Client: My target is an ArsD family arsenic metallochaperone from Romboutsia, possibly just one domain, and my binder is a nanobody.

Target: MKKMKIFESAECTVEQTPGAKKDLELMRVHIILSTLRSNGIDVERYNIVYDKSPFIENKKVYMILEDDGIESLPIIVIDDEVVMVGRYPSRGEFAKLLGISKNILINKQNNGILRYLDM

Starting nanobody: QVQLQESGGGLVQAGGSLRLSCAASGSIIGFNAGGWYRQAPGKEREFVAGIKILGSADYADSVKGRFTISRDNAKNTVYLQMNSLKPEDTAVYYCAVEKDKSSNLGLSDAGAYDYWGQGTQVTVSS

Predicted complex (target, then binder):
Amino acid sequence: MKKMKIFESAECTVEQTPGAKKDLELMRVHIILSTLRSNGIDVERYNIVYDKSPFIENKKVYMILEDDGIESLPIIVIDDEVVMVGRYPSRGEFAKLLGISKNILINKQNNGILRYLDM
Amino acid sequence: QVQLQESGGGLVQAGGSLRLSCAASGSIIGFNAGGWYRQAPGKEREFVAGIKILGSADYADSVKGRFTISRDNAKNTVYLQMNSLKPEDTAVYYCAVEKDKSSNLGLSDAGAYDYWGQGTQVTVSS
């Protein structure tokens, strides 16, 4: 099983209000990661404000941040290799990057909202 | 718009210590680099210290070993701990912040910073 790690910025949404474009993206990611966890697939997440050591210890992530700045977050890593910079994967991209069937990410409870949020 | 508010300046005897703070507010989630510059009367503004997002720091030779720059990303704040102060350290100290990565300039290059504070006076008496 491939190990995914997501290095993230401080996502301080002052109001935490659904409907903002960033809030919708984070909601989509939350639902996807929760679905993965329900299927025994844990994705590690590191917040630059609170989880500084992982950013320093991963040389590739460190250099991307030093060269391109905080705007390069989120950074997606699979087995110590950077696979995506500056955005979160779509549902299909999550499946492809993890080497799993998309069907794992289809859940009767959340399939409708994930199809909406992917657009 | 980012606003920078310096604090912690004042009068101190030689050999003493001060801690400067620079709080960034406004349209800011985080900043790429923070820095401190100083300007004494009749002199050019000079680099004191700078710090990158993950804590890598650079210092002017004249302050190495005496000054320590640090940052608190949760508070969007940059600090300058000044120890073993000398009369030569007397100056107005300016905070600077690089919000967005816009160049490959180093921490000691004033052009690297997007926003500047109004300054806080540090006076070191003999």
């Amino acid at each position: 099983m491939k190990k995914m790690k997501i290095f993230e910025s401080a996502e301080c949404t002052v109001e935490q209000t659904p409907g903002a474009k960033k809030d919708l993206e984070l909601m989509r990611v939350h639902i996807i990661l929760s679905t993965l966890r329900s299927n025994g697939i844990d994705v590690e997440r590191y917040n630059i404000v609170y989880d500084k050591s992982p950013f320093i210890e991963n040389k590739k992530v460190y250099m991307i941040l030093e060269d391109d700045g905080i705007e390069s977050l989120p950074i997606i890593v699979i087995d110590d290799e950077v696979v995506m910079v500056g955005r979160y994967p779509s549902r299909g991209e999550f499946a492809k990057l993890l080497g799993i069937s998309k069907n794992i990410l289809i859940n009767k409870q959340n399939n409708g909202i994930l199809r909406y949020l992917d657009m | 718009q980012v606003q920078l508010q310096e604090s912690g300046g004042g009068l101190v005897q030689a050999g003493g210590s001060l801690r400067l703070s620079c709080a960034a507010s406004g349209s800011i989630i985080g900043f790429n680099a923070g820095g401190w510059y100083r300007q004494a009367p009749g002199k050019e503004r000079e680099f004191v210290a700078g710090i990158k997002i993950l804590g890598s720091a650079d210092y002017a030779d004249s302050v190495k070993g005496r000054f320590t720059i640090s940052r608190d990303n949760a508070k969007n704040t940059v600090y300058l701990q000044m120890n073993s102060l000398k009369p030569e350290d007397t100056a107005v100290y300016y905070c600077a912040v690089e919000k967005d990565k816009s160049s490959n300039l180093g921490l000691s290059d004033a052009g690297a910073y997007d926003y500047w504070g109004q300054g806080t006076q540090v006076t070191v008496s003999s």

Where is the site?

Consultant: On a mostly helical surface mixing hydrophobic and acidic residues. All structures and binding changes here are computed, with none measured. Numbering runs sequentially along each chain, without an antibody scheme.

Client: Take L105G with A110E, at binder CDR3 positions lacking steady target contact. Is this variant tighter or looser?

Consultant: Neither; predicted affinity is about the same. Both positions stay off the target, so the starting design stands.

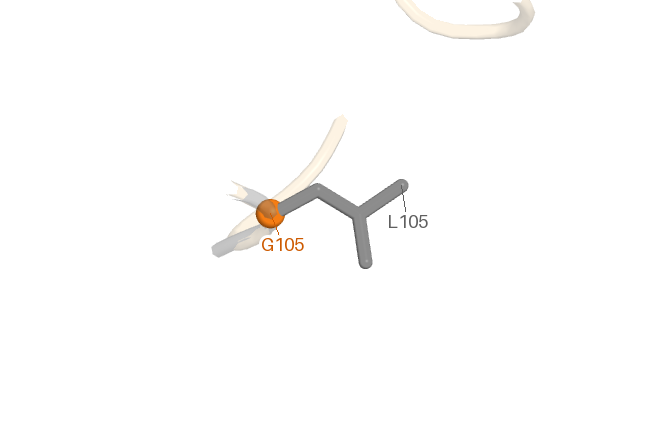
L105G, with no target residue near enough to draw; close-ups show old side chains gray, new ones orange and target residues blue. Here and below, any dashes link polar atoms that lie close in one sampled model; some don't hold up in repeat predictions, and the text doesn't count them.

Client: CDR2's Leu54 nestles against target Ile48, Phe55, Ile56, Tyr62 and Leu65. Does L54D strengthen, weaken or preserve binding?

Consultant: Weakens it greatly, by this estimate. No reliable pose emerges, probably because burying a charge in that hydrophobic patch is costly.

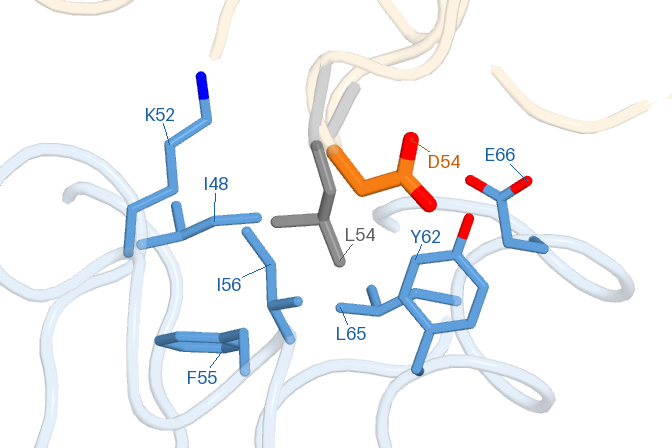
L54D overlaid on the earlier pose, by target Phe55 and Tyr62.

Client: Characterise L54V with D100E. Binder Leu54 fills that patch, while CDR3's Asp100 lies near target Glu71, a like charge.

Consultant: Severely impaired binding is predicted, with no dependable pose. Valine may underfill the patch and glutamate keeps the negative charge, but their effects can't be separated.

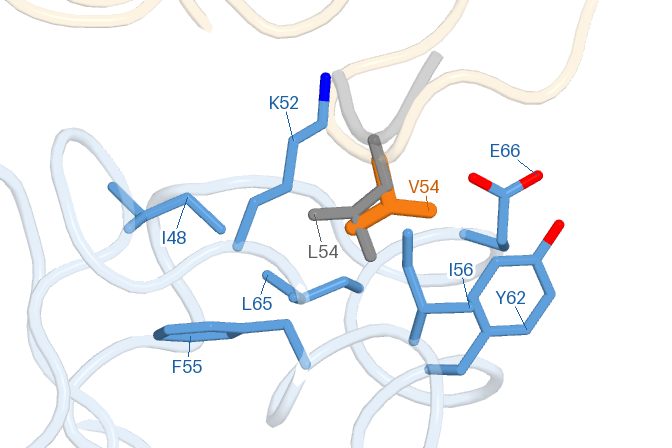
L54V by target Ile48, Phe55 and Leu65.

Client: CDR1's Ile29 grazes target Ala10. With I29T, would binding get stronger?

Consultant: No, it should stay about the same in the model. Threonine also just brushes Ala10, so little seems at stake.

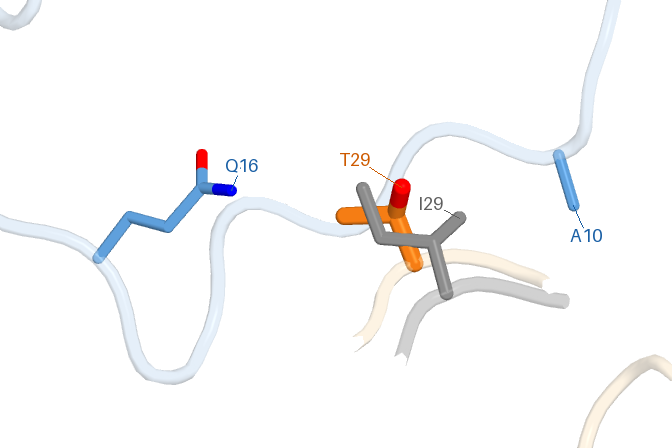
I29T near target Ala10 and Gln16.

Client: Is D100R, replacing the binder's acid beside target Glu71, tighter or looser?

Consultant: Tighter, as predicted. Arginine rests against Glu71, and removing the repulsion probably helps. This becomes the best design so far.

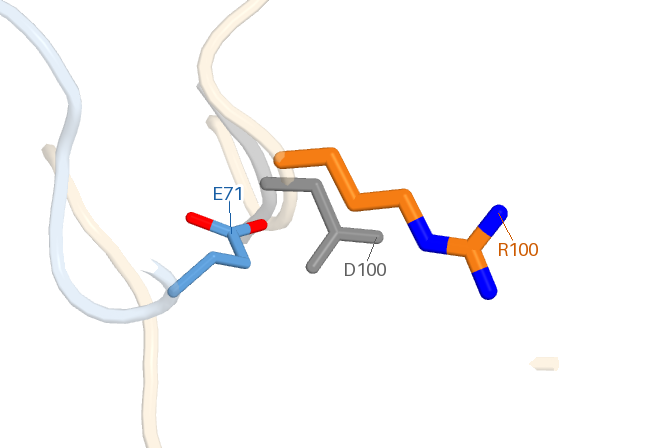
D100R beside target Glu71.

Client: On that design, what's your estimate for I29D, G30I and S56T? Binder Ile29 has no stable contact, Gly30 skims target Ile70, and Ser56 skims target Tyr62.

Consultant: They strengthen binding, by this estimate. Asp29 meets target Glu11 despite their like charges, Ile30 packs against target Val49, and Thr56 hydrogen-bonds to target Tyr62 and Glu66. Binder Lys52 loses its salt bridge to Glu66, but the CDR2 backbone gains hydrogen bonds there. No single mutation can be credited; all three carry forward.

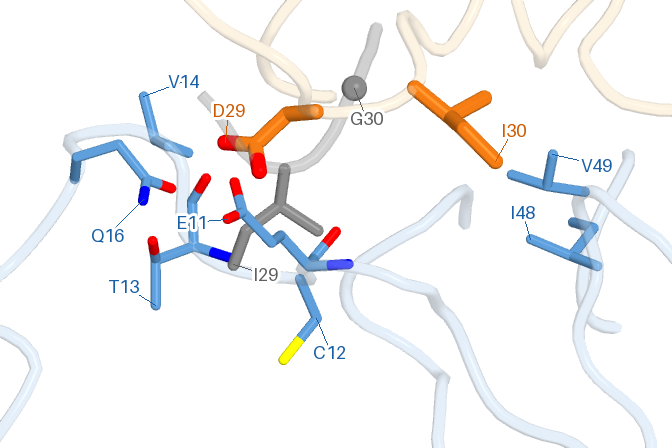
I29D and G30I near target Glu11, Ile48 and Val49.

Client: Characterise S27L with A112K, in CDR1 and CDR3. Neither original residue holds a target contact.

Consultant: Improved binding is predicted, and both join the best design so far. Neither new side chain engages the target, so any effect is presumably indirect. Binder Asp29 gains hydrogen bonds to target Ser9 and the Ala10 backbone, while Ile30 and Asn32 lose some packing.

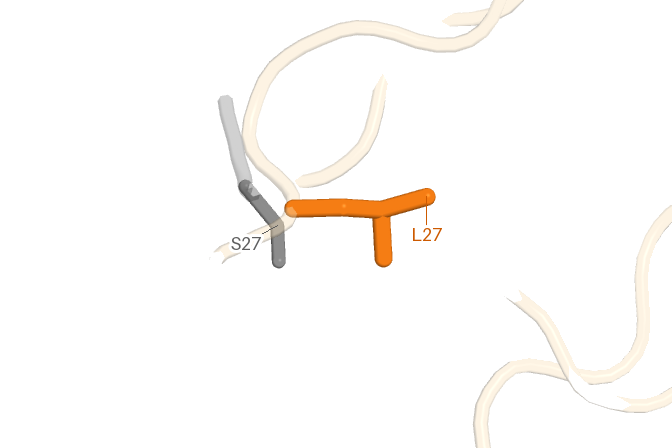
S27L, with no target residue within drawing range.

Client: CDR1's Asn32 hydrogen-bonds to the backbone of target Ile70. Would N32I make binding stronger?

Consultant: No, it is predicted to weaken sharply. Isoleucine contacts target Gly69 and Ile70, but its side chain cannot hydrogen-bond. Three CDR2 backbone bonds to target Glu66 also vanish, suggesting asparagine helps seat the whole binder.

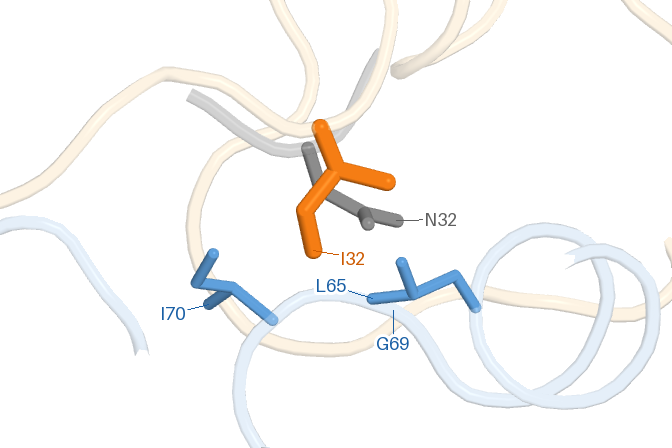
N32I by target Leu65, Gly69 and Ile70.

Client: Binder Thr56 bonds to target Tyr62 and Glu66, Arg100 now forms a salt bridge with target Glu71, and Asn104 has no lasting contact. Is T56S, R100N and N104G tighter or looser?

Consultant: Neither; computed affinity roughly matches the best design so far, which stays. Ser56 and Asn100 only graze those partners, and Gly104 stays clear. Perhaps shedding the acid at 100 matters more than forming a salt bridge.

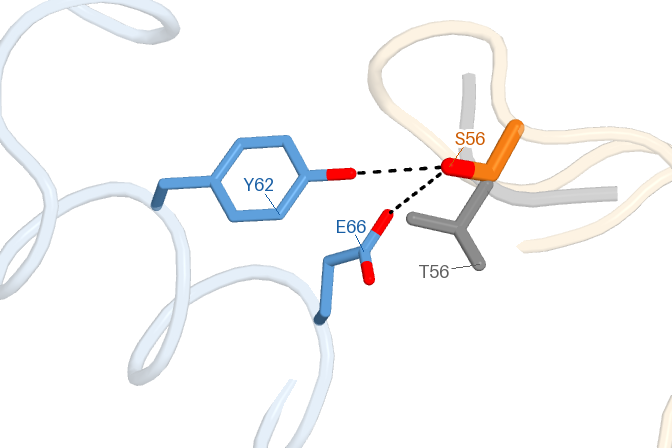
T56S beside target Tyr62 and Glu66.

Client: Binder Leu54 now touches target Ile48, Phe55, Tyr62, Leu65 and Glu66. Your estimate for L54I?

Consultant: It weakens binding greatly, by this estimate. Isoleucine loses Leu65 and Glu66, and binder residues 53 to 56 lose their backbone bonds to Glu66. It is as large as leucine but branches nearer the backbone, so shape probably matters.

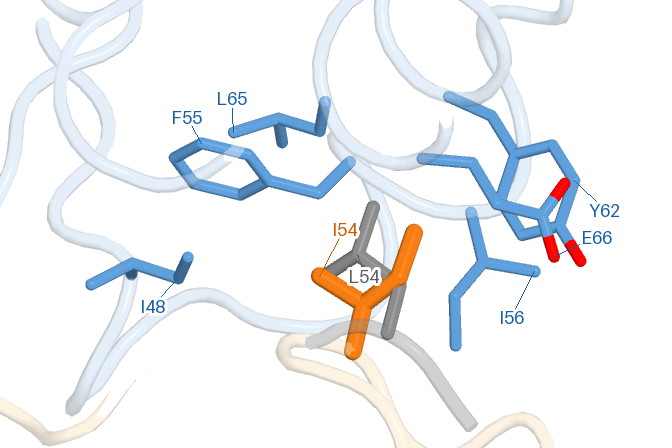
L54I among target Ile48, Phe55, Tyr62 and Leu65.

Client: Characterise L105G alone, where the binder's leucine has no persistent contact.

Consultant: Essentially unchanged binding is predicted. Glycine makes no contact either, so this side chain seems dispensable.

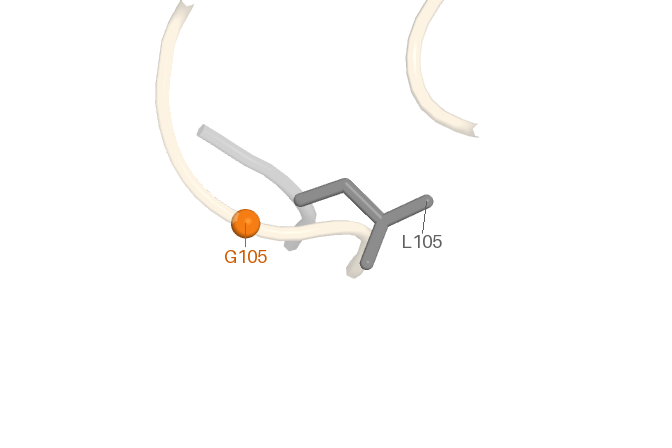
L105G, with no target residue close enough to show.

Client: Binder Ile28 touches target Glu11, Ile53 lies against target Ile48, Leu65 and Ile70, and Leu54 occupies its patch. Would I28V, I53Y and L54I strengthen binding?

Consultant: No, the prediction is far weaker, without a trustworthy pose. Tyrosine may crowd the site, though L54I alone already causes a large predicted loss.

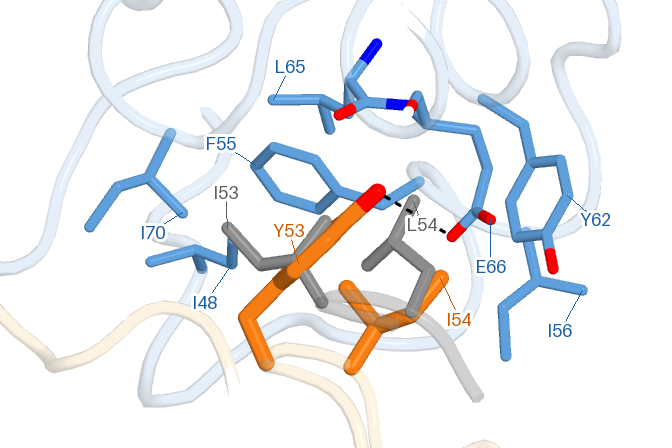
I53Y and L54I by target Ile48, Leu65 and Ile70.

Client: Is D29W, N32F and T56Y tighter or looser? These binder positions hydrogen-bond to target Ser9 and Ala10, to Ile70, and to Tyr62 and Glu66, respectively.

Consultant: Much looser in the model, which finds no convincing pose. Bulky rings probably disrupt those compact polar contacts, though no one mutation can be blamed.

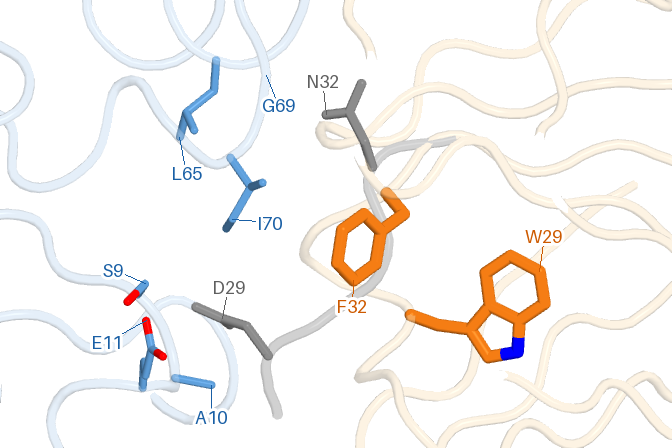
D29W and N32F overlaid on the earlier pose, near target Ser9, Ala10 and Ile70.

Client: Your estimate for I30T, L54I and G55D? Binder Ile30 packs against target Ile48 and Ile70, Leu54 fills its patch, and Gly55's backbone bonds to target Glu66.

Consultant: They weaken binding, by this estimate. Thr30 makes only glancing contacts, and Ile54 misses target Ile48 and Phe55. Asp55 hydrogen-bonds to target Tyr62 but brings a like charge near Glu66. Lost packing is a plausible cause.

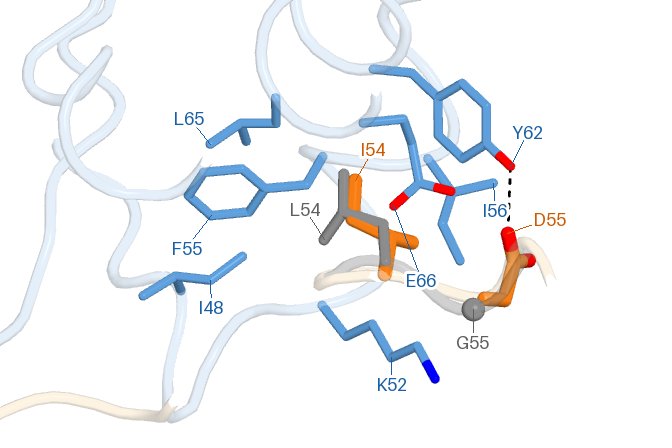
L54I and G55D by target Phe55, Tyr62 and Glu66.

Client: Characterise D29Q, I53M and L54E. Binder Asp29 bonds to target Ser9 and Ala10, while Ile53 and Leu54 cover the hydrophobic patch.

Consultant: Badly impaired binding is predicted, with no credible pose. As with L54D, a buried acid is a likely culprit, though the other mutations may contribute.

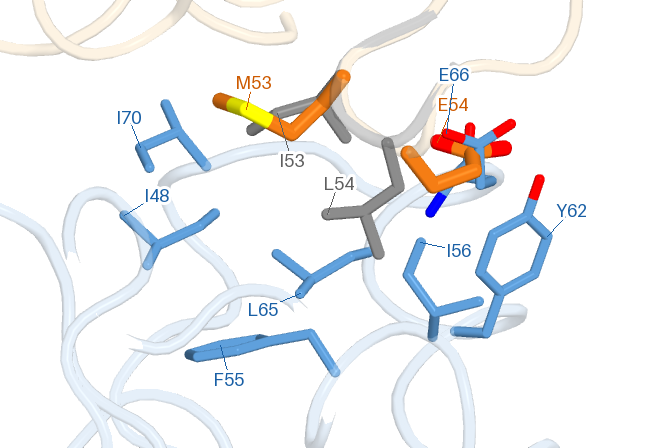
L54E and I53M overlaid on the earlier pose, by target Ile48, Tyr62 and Leu65.

Client: Binder Ile28 touches target Glu11, and Ile53 touches target Ile48, Leu65 and Ile70. Would I28L with I53A bind more strongly?

Consultant: No, it is expected to weaken. Leu28 leaves Glu11, Ala53 only brushes Ile70, and binder Leu54 loses target Glu66. Alanine is probably too small, although it isn't isolated here.

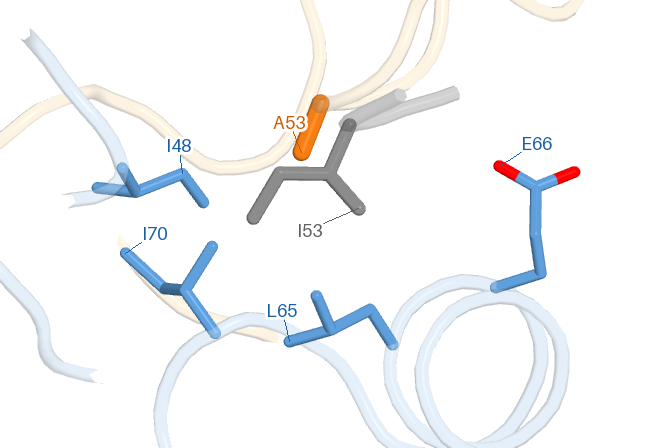
I53A near target Ile48, Leu65 and Ile70.

Client: Is I30G, L54I and T56D tighter or looser? Binder Ile30 and Leu54 both touch target Ile48, among others, and Thr56 bonds to target Tyr62 and Glu66.

Consultant: Far looser, as computed. Gly30 and Ile54 both miss Ile48, Asp56 bonds to Tyr62 but sets its charge near Glu66, and binder Asp29 loses its hydrogen bonds. Poorer packing and repulsion likely outweigh a restored salt bridge from binder Lys52 to Glu66.

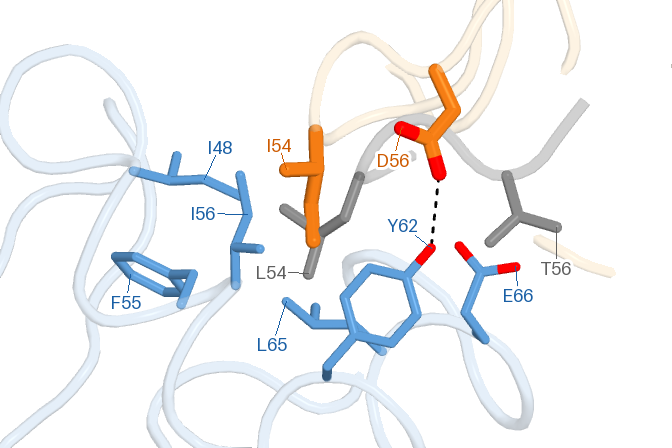
L54I and T56D by target Ile48, Tyr62 and Glu66.

Client: Your estimate for K52R, L54R and T56S? Binder Lys52 and Thr56 contact target Glu66, and Leu54 sits in its patch.

Consultant: They weaken binding drastically, by this estimate, leaving no reliable pose. T56S is tolerated in an earlier combination, so I suspect the long, charged Arg54, without excluding Arg52.

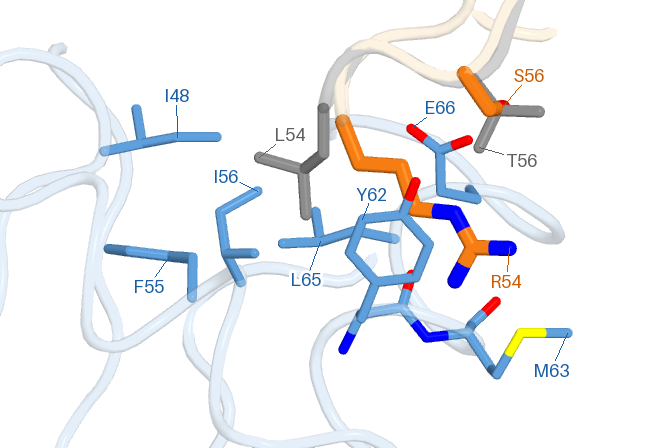
L54R and T56S overlaid on the earlier pose, by target Phe55, Tyr62 and Glu66.

Client: Which design is best overall?

Consultant: The one carrying S27L, I29D, G30I, S56T, D100R and A112K. It has a confidently modelled interface and is predicted to bind far better than the start.

Final nanobody: QVQLQESGGGLVQAGGSLRLSCAASGLIDIFNAGGWYRQAPGKEREFVAGIKILGTADYADSVKGRFTISRDNAKNTVYLQMNSLKPEDTAVYYCAVEKRKSSNLGLSDAGKYDYWGQGTQVTVSS

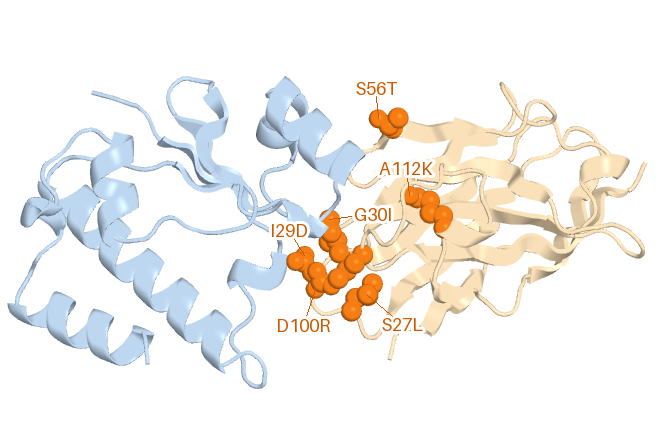
The final complex, target pale blue and binder pale orange, with changed side chains as orange spheres.

Client: What does this target want from a binder?

Consultant: The predictions favor leucine at binder position 54, against target Ile48, Phe55, Tyr62 and Leu65, with isoleucines at 30 and 53 covering target Ile48 and Ile70. Around that core they favor compact hydrogen-bonding residues: Asn32 for the target's Ile70 backbone, Asp29 for its Ser9 and Ala10, and threonine or perhaps serine at 56, with CDR2's backbone bonded to target Glu66. Position 100, facing target Glu71, suits arginine and seems to tolerate neutral asparagine.

They disfavor charge or branching near the backbone at 54, a hydrophobic residue at 32, and an acid at 100. Less certainly, since the mutations come in groups, they also disfavor acids at 55 or 56, smaller residues at 30 or 53, and bulky rings in place of the polar contacts.